Interviewer: The target is cysteine proteinase inhibitor 8-like from Cucurbita: MSSVPGGPVPVDPNDPHVRDIGEWAVKEHNKQSGDSLKFLEVVSGSKQIVSGVLYKLVLLVDVGANHHRKYEAKVLEQPWEEPPRKLESFHILLQE

The starting nanobody, numbered sequentially along its chain, is: EVQLVESGGGLVQAGGSLRLSCVASGINFDLVLMAWYRQPPGNERDWVATILGSKLYYADSVKGRFTVSRDNAKNTLYLQMNSLEPEDTATYYCWDMLRHIWGQGTLVTVSS

Folding the sequences together gives this model.
Amino acid sequence: MSSVPGGPVPVDPNDPHVRDIGEWAVKEHNKQSGDSLKFLEVVSGSKQIVSGVLYKLVLLVDVGANHHRKYEAKVLEQPWEEPPRKLESFHILLQE
Amino acid sequence: EVQLVESGGGLVQAGGSLRLSCVASGINFDLVLMAWYRQPPGNERDWVATILGSKLYYADSVKGRFTVSRDNAKNTLYLQMNSLEPEDTATYYCWDMLRHIWGQGTLVTVSS
């Protein structure tokens, strides 16, 4: 059995798949919470092989009236599961 | 640069078999997390199968009929398709799930 790479590695925020995951995360959060957040872009993030791929993304989000805030989303992608994507966490990033 | 090239598609009668290949080229290529997707005419891409290390996963619609395997020495991922049905008609793509690389696709047409 070949070992998989350990630890998280950086993602390319401009990768179309990464952007798709970020946009999905905001939509899924809205669906679960009743919020009306608007996905703007992926700022940064990492991916890690687990039983699937775990993405941890920093997202720029419009929280209403063109007010921009950063959120952290963790998304587990497992095509063999139902549902094939799960929002593991989604929370606003406060100041440093 | 890394490329994925699928081959082995074609026209086959229902009940027949085909073996698809996905050859990785460019640099040393680790095929640890790879998938097959298919796009039926006029539809979105659907997940078919995934290989993660030694673990194999299949969509319910293909379980028992399709088998994924790989040959790391040849940087090649295979999809063995048996008992083909007209509903299996699609363009088949391999996907490197870590590097986010799609192949160009190979068309499979299953006639009744």

Designer: All structures and outcomes here are a model's predictions, plausible but not verified by experiment.

Interviewer: The first step makes Ser54→Gly in the binder's CDR2 loop and Leu98→His in CDR3. What happens?

Designer: Ser54 grazes target Met1, while Leu98 rests on target Ile49 and makes a backbone hydrogen bond to Lys47. The predicted effect is strongly negative, with no reliable placement of the binder. Losing a hydrophobic contact may be responsible, but the two changes are not separated here.

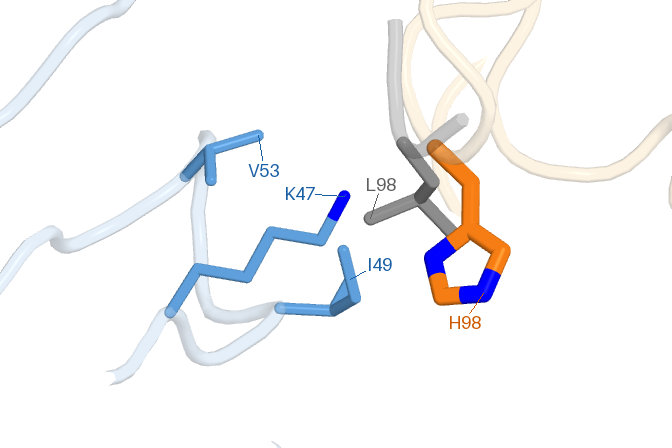
Leu98→His is shown with the old side chain gray, the new one orange, and target Lys47, Ile49 and Val53 blue. In every panel, a dashed line is a polar contact in that particular model; the discussion ignores those that don't recur across predictions.

Interviewer: Back on the starting design, what about Val32→Phe in CDR1 and Arg99→Met in CDR3?

Designer: Val32 touches target Val4, and Arg99 has no stable partner. This pair scores above the start, so both changes are kept. Phe32 reaches target Ile49, while Met99 only brushes Asp15 and Lys47. The ring may cover hydrophobic surface better, though either change could contribute.

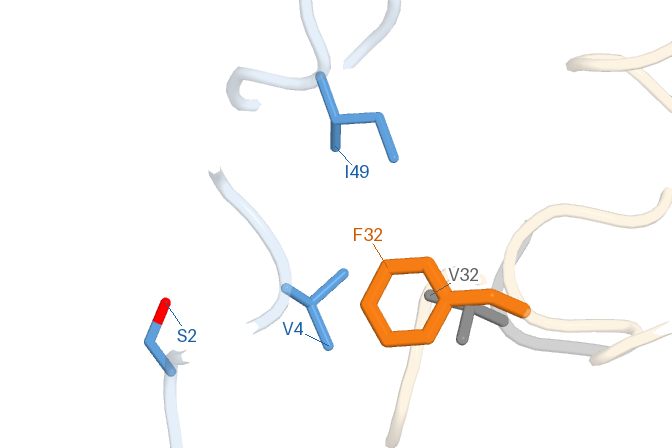
Val32→Phe is shown with target Ser2, Val4 and Ile49.

Interviewer: And Thr50→Phe, in CDR2?

Designer: Thr50 lies against target Trp80. Predicted affinity is far lower than for the best design so far. The model finds no convincing complex, perhaps because there is too little room for a ring here.

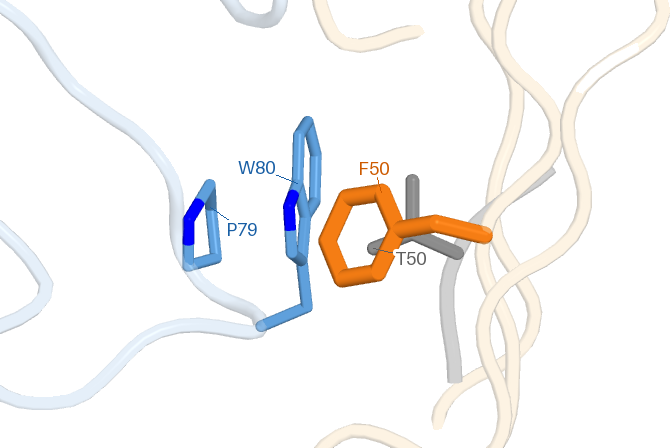
Thr50→Phe appears beside target Pro79 and Trp80.

Interviewer: How about Thr50→Gly with Tyr57→Phe, also in CDR2?

Designer: Both original residues contact target Trp80. The variant scores below the best design so far. Phe57 keeps that contact and Gly50 loses it, although binder Leu33 and Leu52 now reach Trp80, and Phe32 meets target Ser3. The cost may come from losing threonine's packing or tyrosine's hydroxyl.

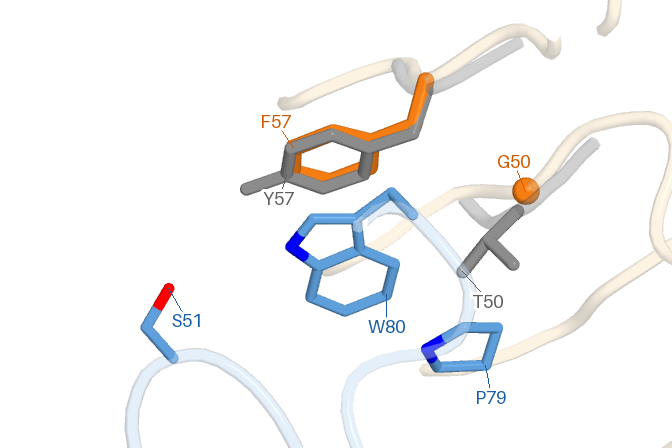
Tyr57→Phe and Thr50→Gly are shown with target Ser51, Pro79 and Trp80.

Interviewer: What do Phe32→Met and, in CDR3, His100→Asn do?

Designer: Phe32 sits on target Ile49. His100 nestles against target Asp15, His17 and Tyr55, hydrogen bonding to Asp15 and Tyr55. The predicted effect is strongly negative. Met32 retains Ile49, and Asn100 keeps His17 and the Asp15 bond but loses Tyr55. That loss may outweigh new contacts from binder Met97 to target Val53 and from Leu98 to Lys47, though Met32 could also matter.

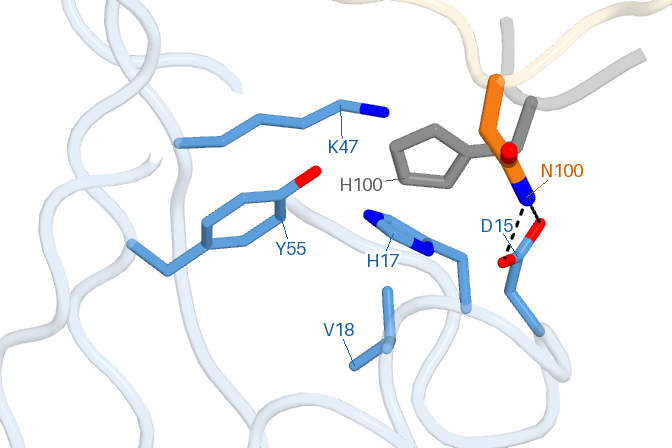
His100→Asn appears among target Asp15, His17, Val18, Lys47 and Tyr55.

Interviewer: And Tyr57→His with His100→Lys?

Designer: Tyr57 leans on target Trp80, and His100 bridges target Asp15 and Tyr55. Predicted affinity is much lower, and no dependable arrangement emerges. Lysine could complement aspartate's charge, but probably cannot reproduce the ring's geometry. The change at 57 may hurt too.

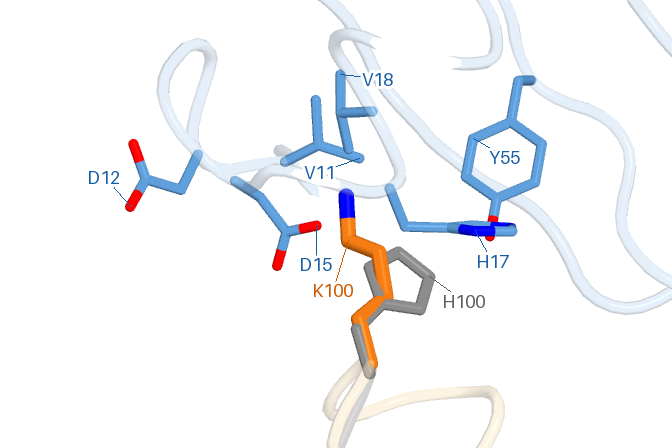
His100→Lys is overlaid on the earlier design's pose, near target Asp15, His17 and Tyr55.

Interviewer: What about Leu98→Phe alone?

Designer: Leu98 has its contact with target Ile49 and its backbone bond to Lys47. Predicted affinity is higher, making this the best design so far. Phe98 keeps the bond and spreads across target Val9, Lys47, Gln48, Ile49 and Val53, while binder Met97 gains Val53 and Glu77. The broad ring probably fills this patch on the target's strands better. Even lysine and glutamine offer carbon chains to pack against.

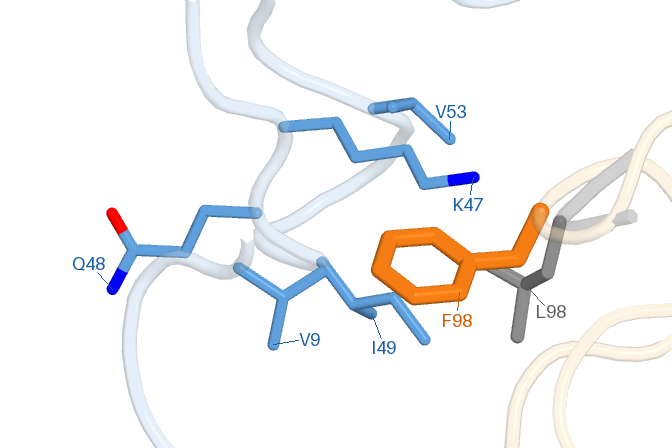
Leu98→Phe is shown with target Val9, Lys47, Gln48, Ile49 and Val53.

Interviewer: The next step pairs Phe32→Leu with Phe98→Leu. How does it fare?

Designer: Phe32 now touches target Pro5 and Ile49, and Phe98 covers the patch just described. The predicted effect is negative. Leu32 keeps both partners, but Leu98 retains only Ile49 and the backbone bond, and binder Met97 loses Val53 and Glu77. Reduced packing around 98 is the likelier cause.

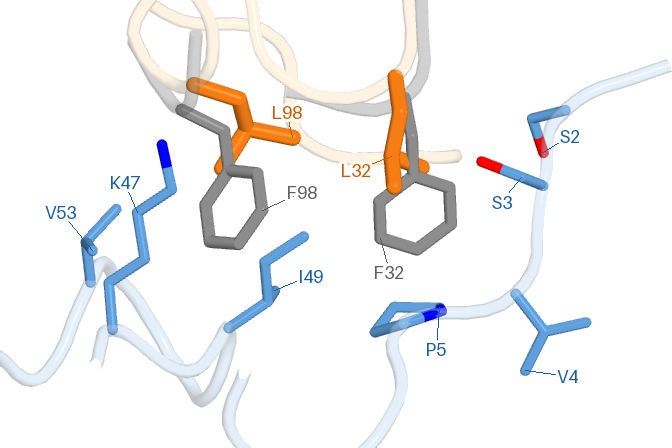
Phe98→Leu and Phe32→Leu appear with target residues including Pro5, Lys47, Ile49 and Val53.

Interviewer: What about Ser54→Trp and Tyr57→Trp?

Designer: Ser54 has no lasting contact at this point, and Tyr57 meets target Trp80. Together the changes score below the best design so far. Trp54 finds no partner and Trp57 still meets Trp80, so the contacts do not explain the drop.

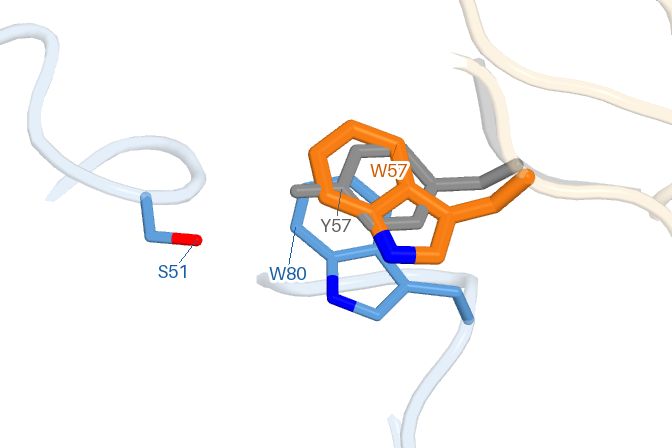
Tyr57→Trp is shown beside target Ser51 and Trp80.

Interviewer: And Phe32→Leu with His100→Phe?

Designer: Phe32 lies on target Pro5 and Ile49, while His100 bonds to Asp15 and Tyr55. Predicted affinity is far lower. Leu32 holds its contacts, and Phe100 touches target Asp15, His17, Val18 and Tyr55 without hydrogen bonding. Binder Trp95 loses target His17, and Met97 loses Val53 and Glu77. This suggests that a ring at 100 also needs polar atoms, although that change is not isolated.

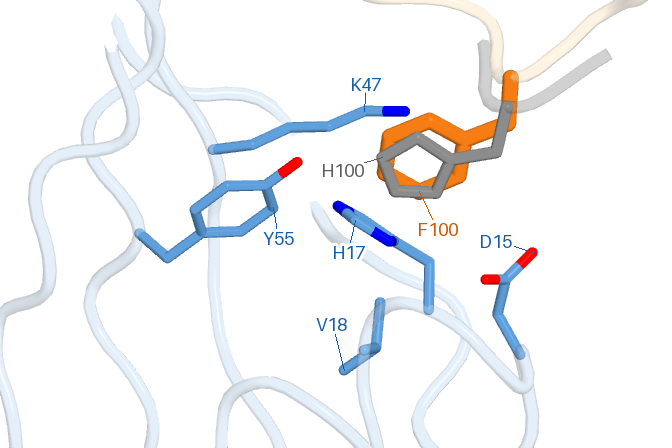
His100→Phe appears among target Asp15, His17, Val18, Lys47 and Tyr55.

Interviewer: What comes of Phe29→Tyr in CDR1 with Met99→Lys?

Designer: Phe29 makes no regular contact, and Met99 skims target Lys47. The predicted effect is positive, and both changes carry forward. Tyr29 still has no partner and Lys99 still only skims Lys47, leaving the gain unexplained by contacts.

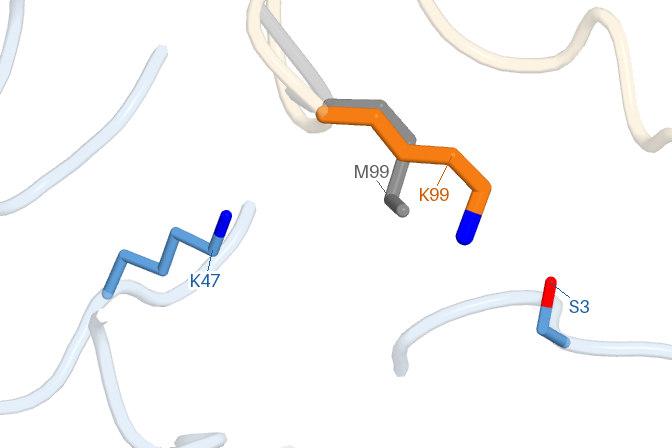
Met99→Lys is shown with target Ser3 and Lys47.

Interviewer: How about Thr50→Ile and Leu52→Ile, both in CDR2?

Designer: Thr50 contacts target Trp80, and Leu52 contacts Ser51. This variant scores far below the best design so far. Ile50 touches target Pro79 and Trp80, but Ile52 merely grazes Val50 and Gly52. Farther off, binder Trp95 loses target His17 and His100 loses Asp15. The altered side-chain shapes may shift the whole binder.

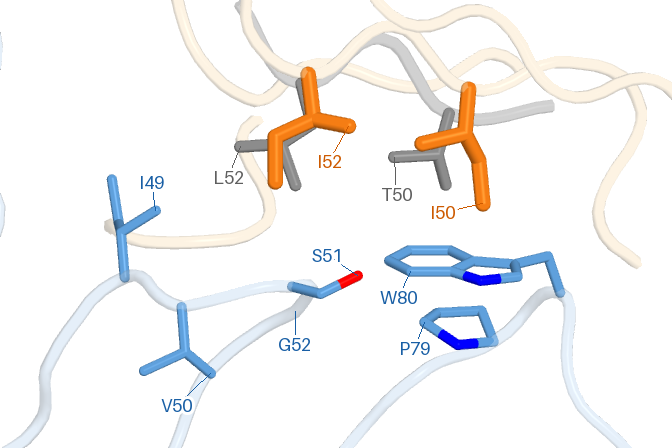
Leu52→Ile and Thr50→Ile appear with target Val50, Ser51, Gly52, Pro79 and Trp80.

Interviewer: And Asn28→Leu in CDR1 with Met97→Ile in CDR3?

Designer: Asn28 has no consistent partner, whereas Met97 lies against target Val53, Glu77 and Pro79. The predicted effect is strongly negative. Leu28 stays unengaged, and Ile97 keeps only Pro79. Binder Leu33 and Leu52 gain target Trp80, but Trp95 loses His17 and His100 loses Asp15. Methionine's flexible reach may suit this spot better than a shorter, branched chain.

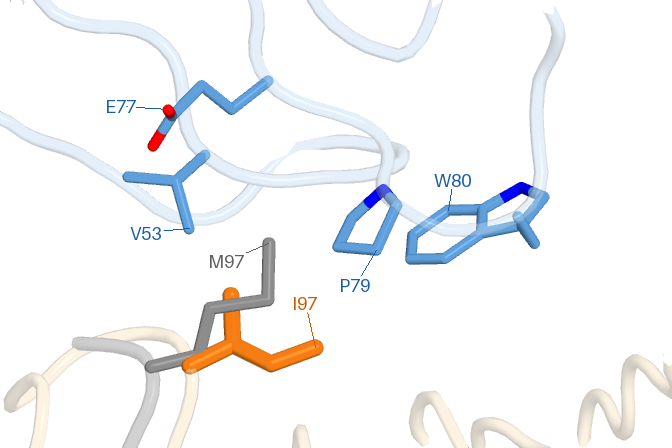
Met97→Ile is shown with target Val53, Glu77, Pro79 and Trp80.

Interviewer: What happens with Met97→Trp and Phe98→Asn?

Designer: Met97 spans target Val53, Glu77 and Pro79, and Phe98 covers the patch around Ile49. Predicted affinity is much lower, with no trustworthy pose. Crowding at 97, lost hydrophobic surface at 98, or both could account for it.

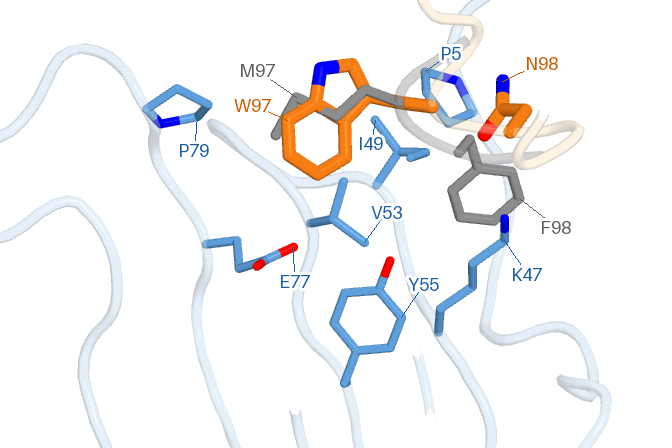
Met97→Trp and Phe98→Asn appear with target residues including Lys47, Ile49, Val53, Glu77 and Pro79.

Interviewer: And Leu52→Trp with His100→Leu?

Designer: Leu52 touches target Ser51, and His100 engages Asp15, His17 and Tyr55. The pair scores far below the best design so far. Trp52 reaches target Ile49, Val50 and Ser51. Leu100 still touches Asp15 and His17, but Tyr55 and the hydrogen bonds are lost, and binder Met97 loses Val53. Extra packing at 52 apparently cannot compensate, and the bulk may itself interfere.

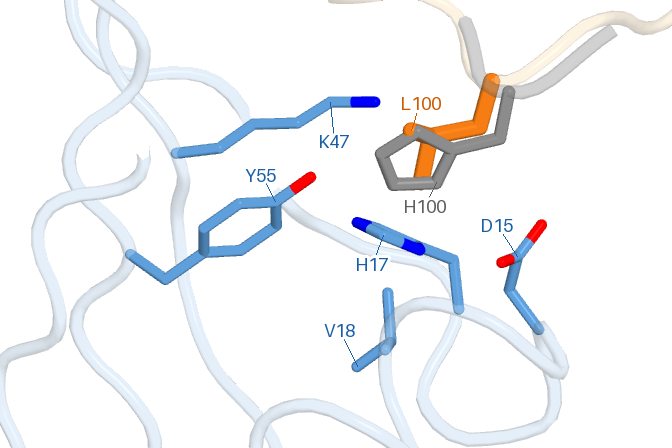
His100→Leu is shown among target Asp15, His17, Val18, Lys47 and Tyr55.

Interviewer: What about Asn28→Asp with Phe98→Leu?

Designer: Asn28 has no steady partner, while Phe98 covers the target patch around Ile49. Predicted affinity is lower. Asp28 gains nothing, Leu98 keeps just Ile49 and the Lys47 backbone bond, and binder Met97 loses target Val53. Again, leucine seems to underfill the site.

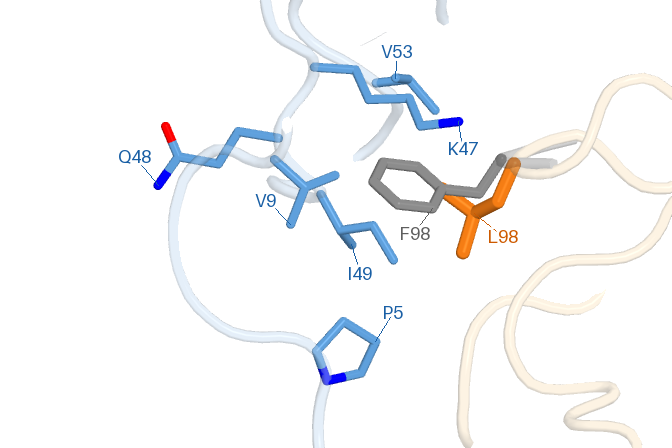
Phe98→Leu appears with target Val9, Lys47, Gln48, Ile49 and Val53.

Interviewer: And Phe98→His alone?

Designer: Phe98 contacts target Val9, Lys47, Gln48, Ile49 and Val53. The predicted effect is strongly negative, and the model cannot place the binder with confidence. Histidine is aromatic but smaller and more polar, so this patch probably needs hydrophobicity more than a ring as such.

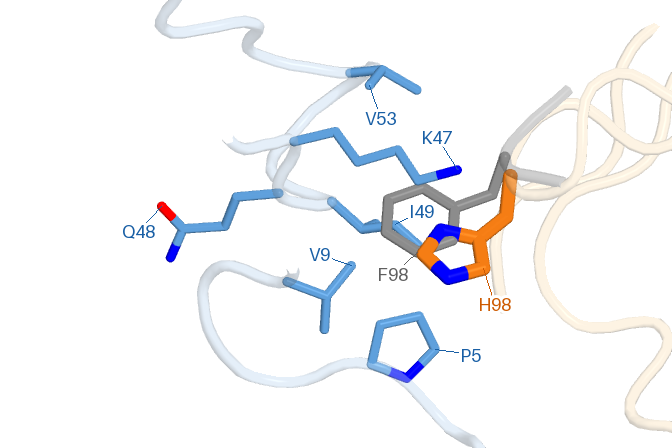
Phe98→His is overlaid on the earlier design's pose, with target Val9, Lys47, Gln48, Ile49 and Val53.

Interviewer: Which design is best overall?

Designer: The one carrying Phe29→Tyr, Val32→Phe, Leu98→Phe and Arg99→Lys, reached by way of methionine. It scores far above the start and has a confidently predicted interface. Its sequence is: EVQLVESGGGLVQAGGSLRLSCVASGINYDLFLMAWYRQPPGNERDWVATILGSKLYYADSVKGRFTVSRDNAKNTLYLQMNSLEPEDTATYYCWDMFKHIWGQGTLVTVSS

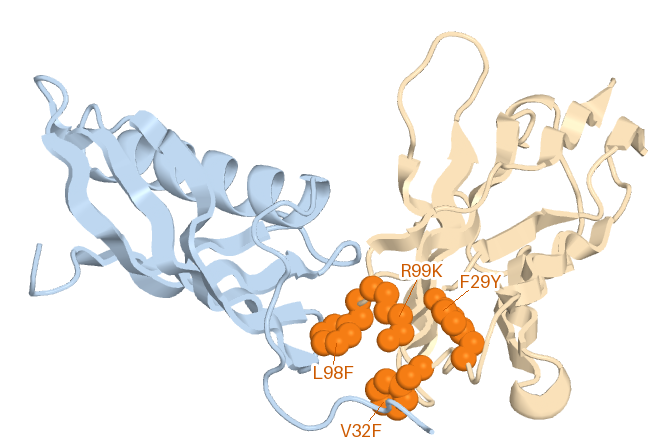
The whole final complex shows the target in pale blue and the binder in pale orange, with side chains that differ from the start as orange spheres.

Interviewer: So what does this target want from a binder?

Designer: The predictions favor an interface built around CDR3. The clearest preference is a large hydrophobic ring at binder position 98, covering target Val9, Ile49 and Val53 while the backbone bonds to Lys47. They also favor flexible Met97 against target Val53, Glu77 and Pro79, and His100 hydrogen bonding to target Asp15 and Tyr55, though neither position is changed alone. Nearby, binder Trp95 rests on target His17.

Outside that loop, binder Phe32 and Leu33 add hydrophobic cover on target Ile49, and Leu52 meets Ser51. The binder's framework Trp47, small Thr50 and aromatic Tyr57 gather around target Trp80.

The predictions argue against smaller or polar residues at 98 and a bulky ring at 50. With less certainty, because the changes come in pairs, they also disfavor glycine or isoleucine at 50, branching or bulk at 97, and replacements that give up His100's hydrogen bonds.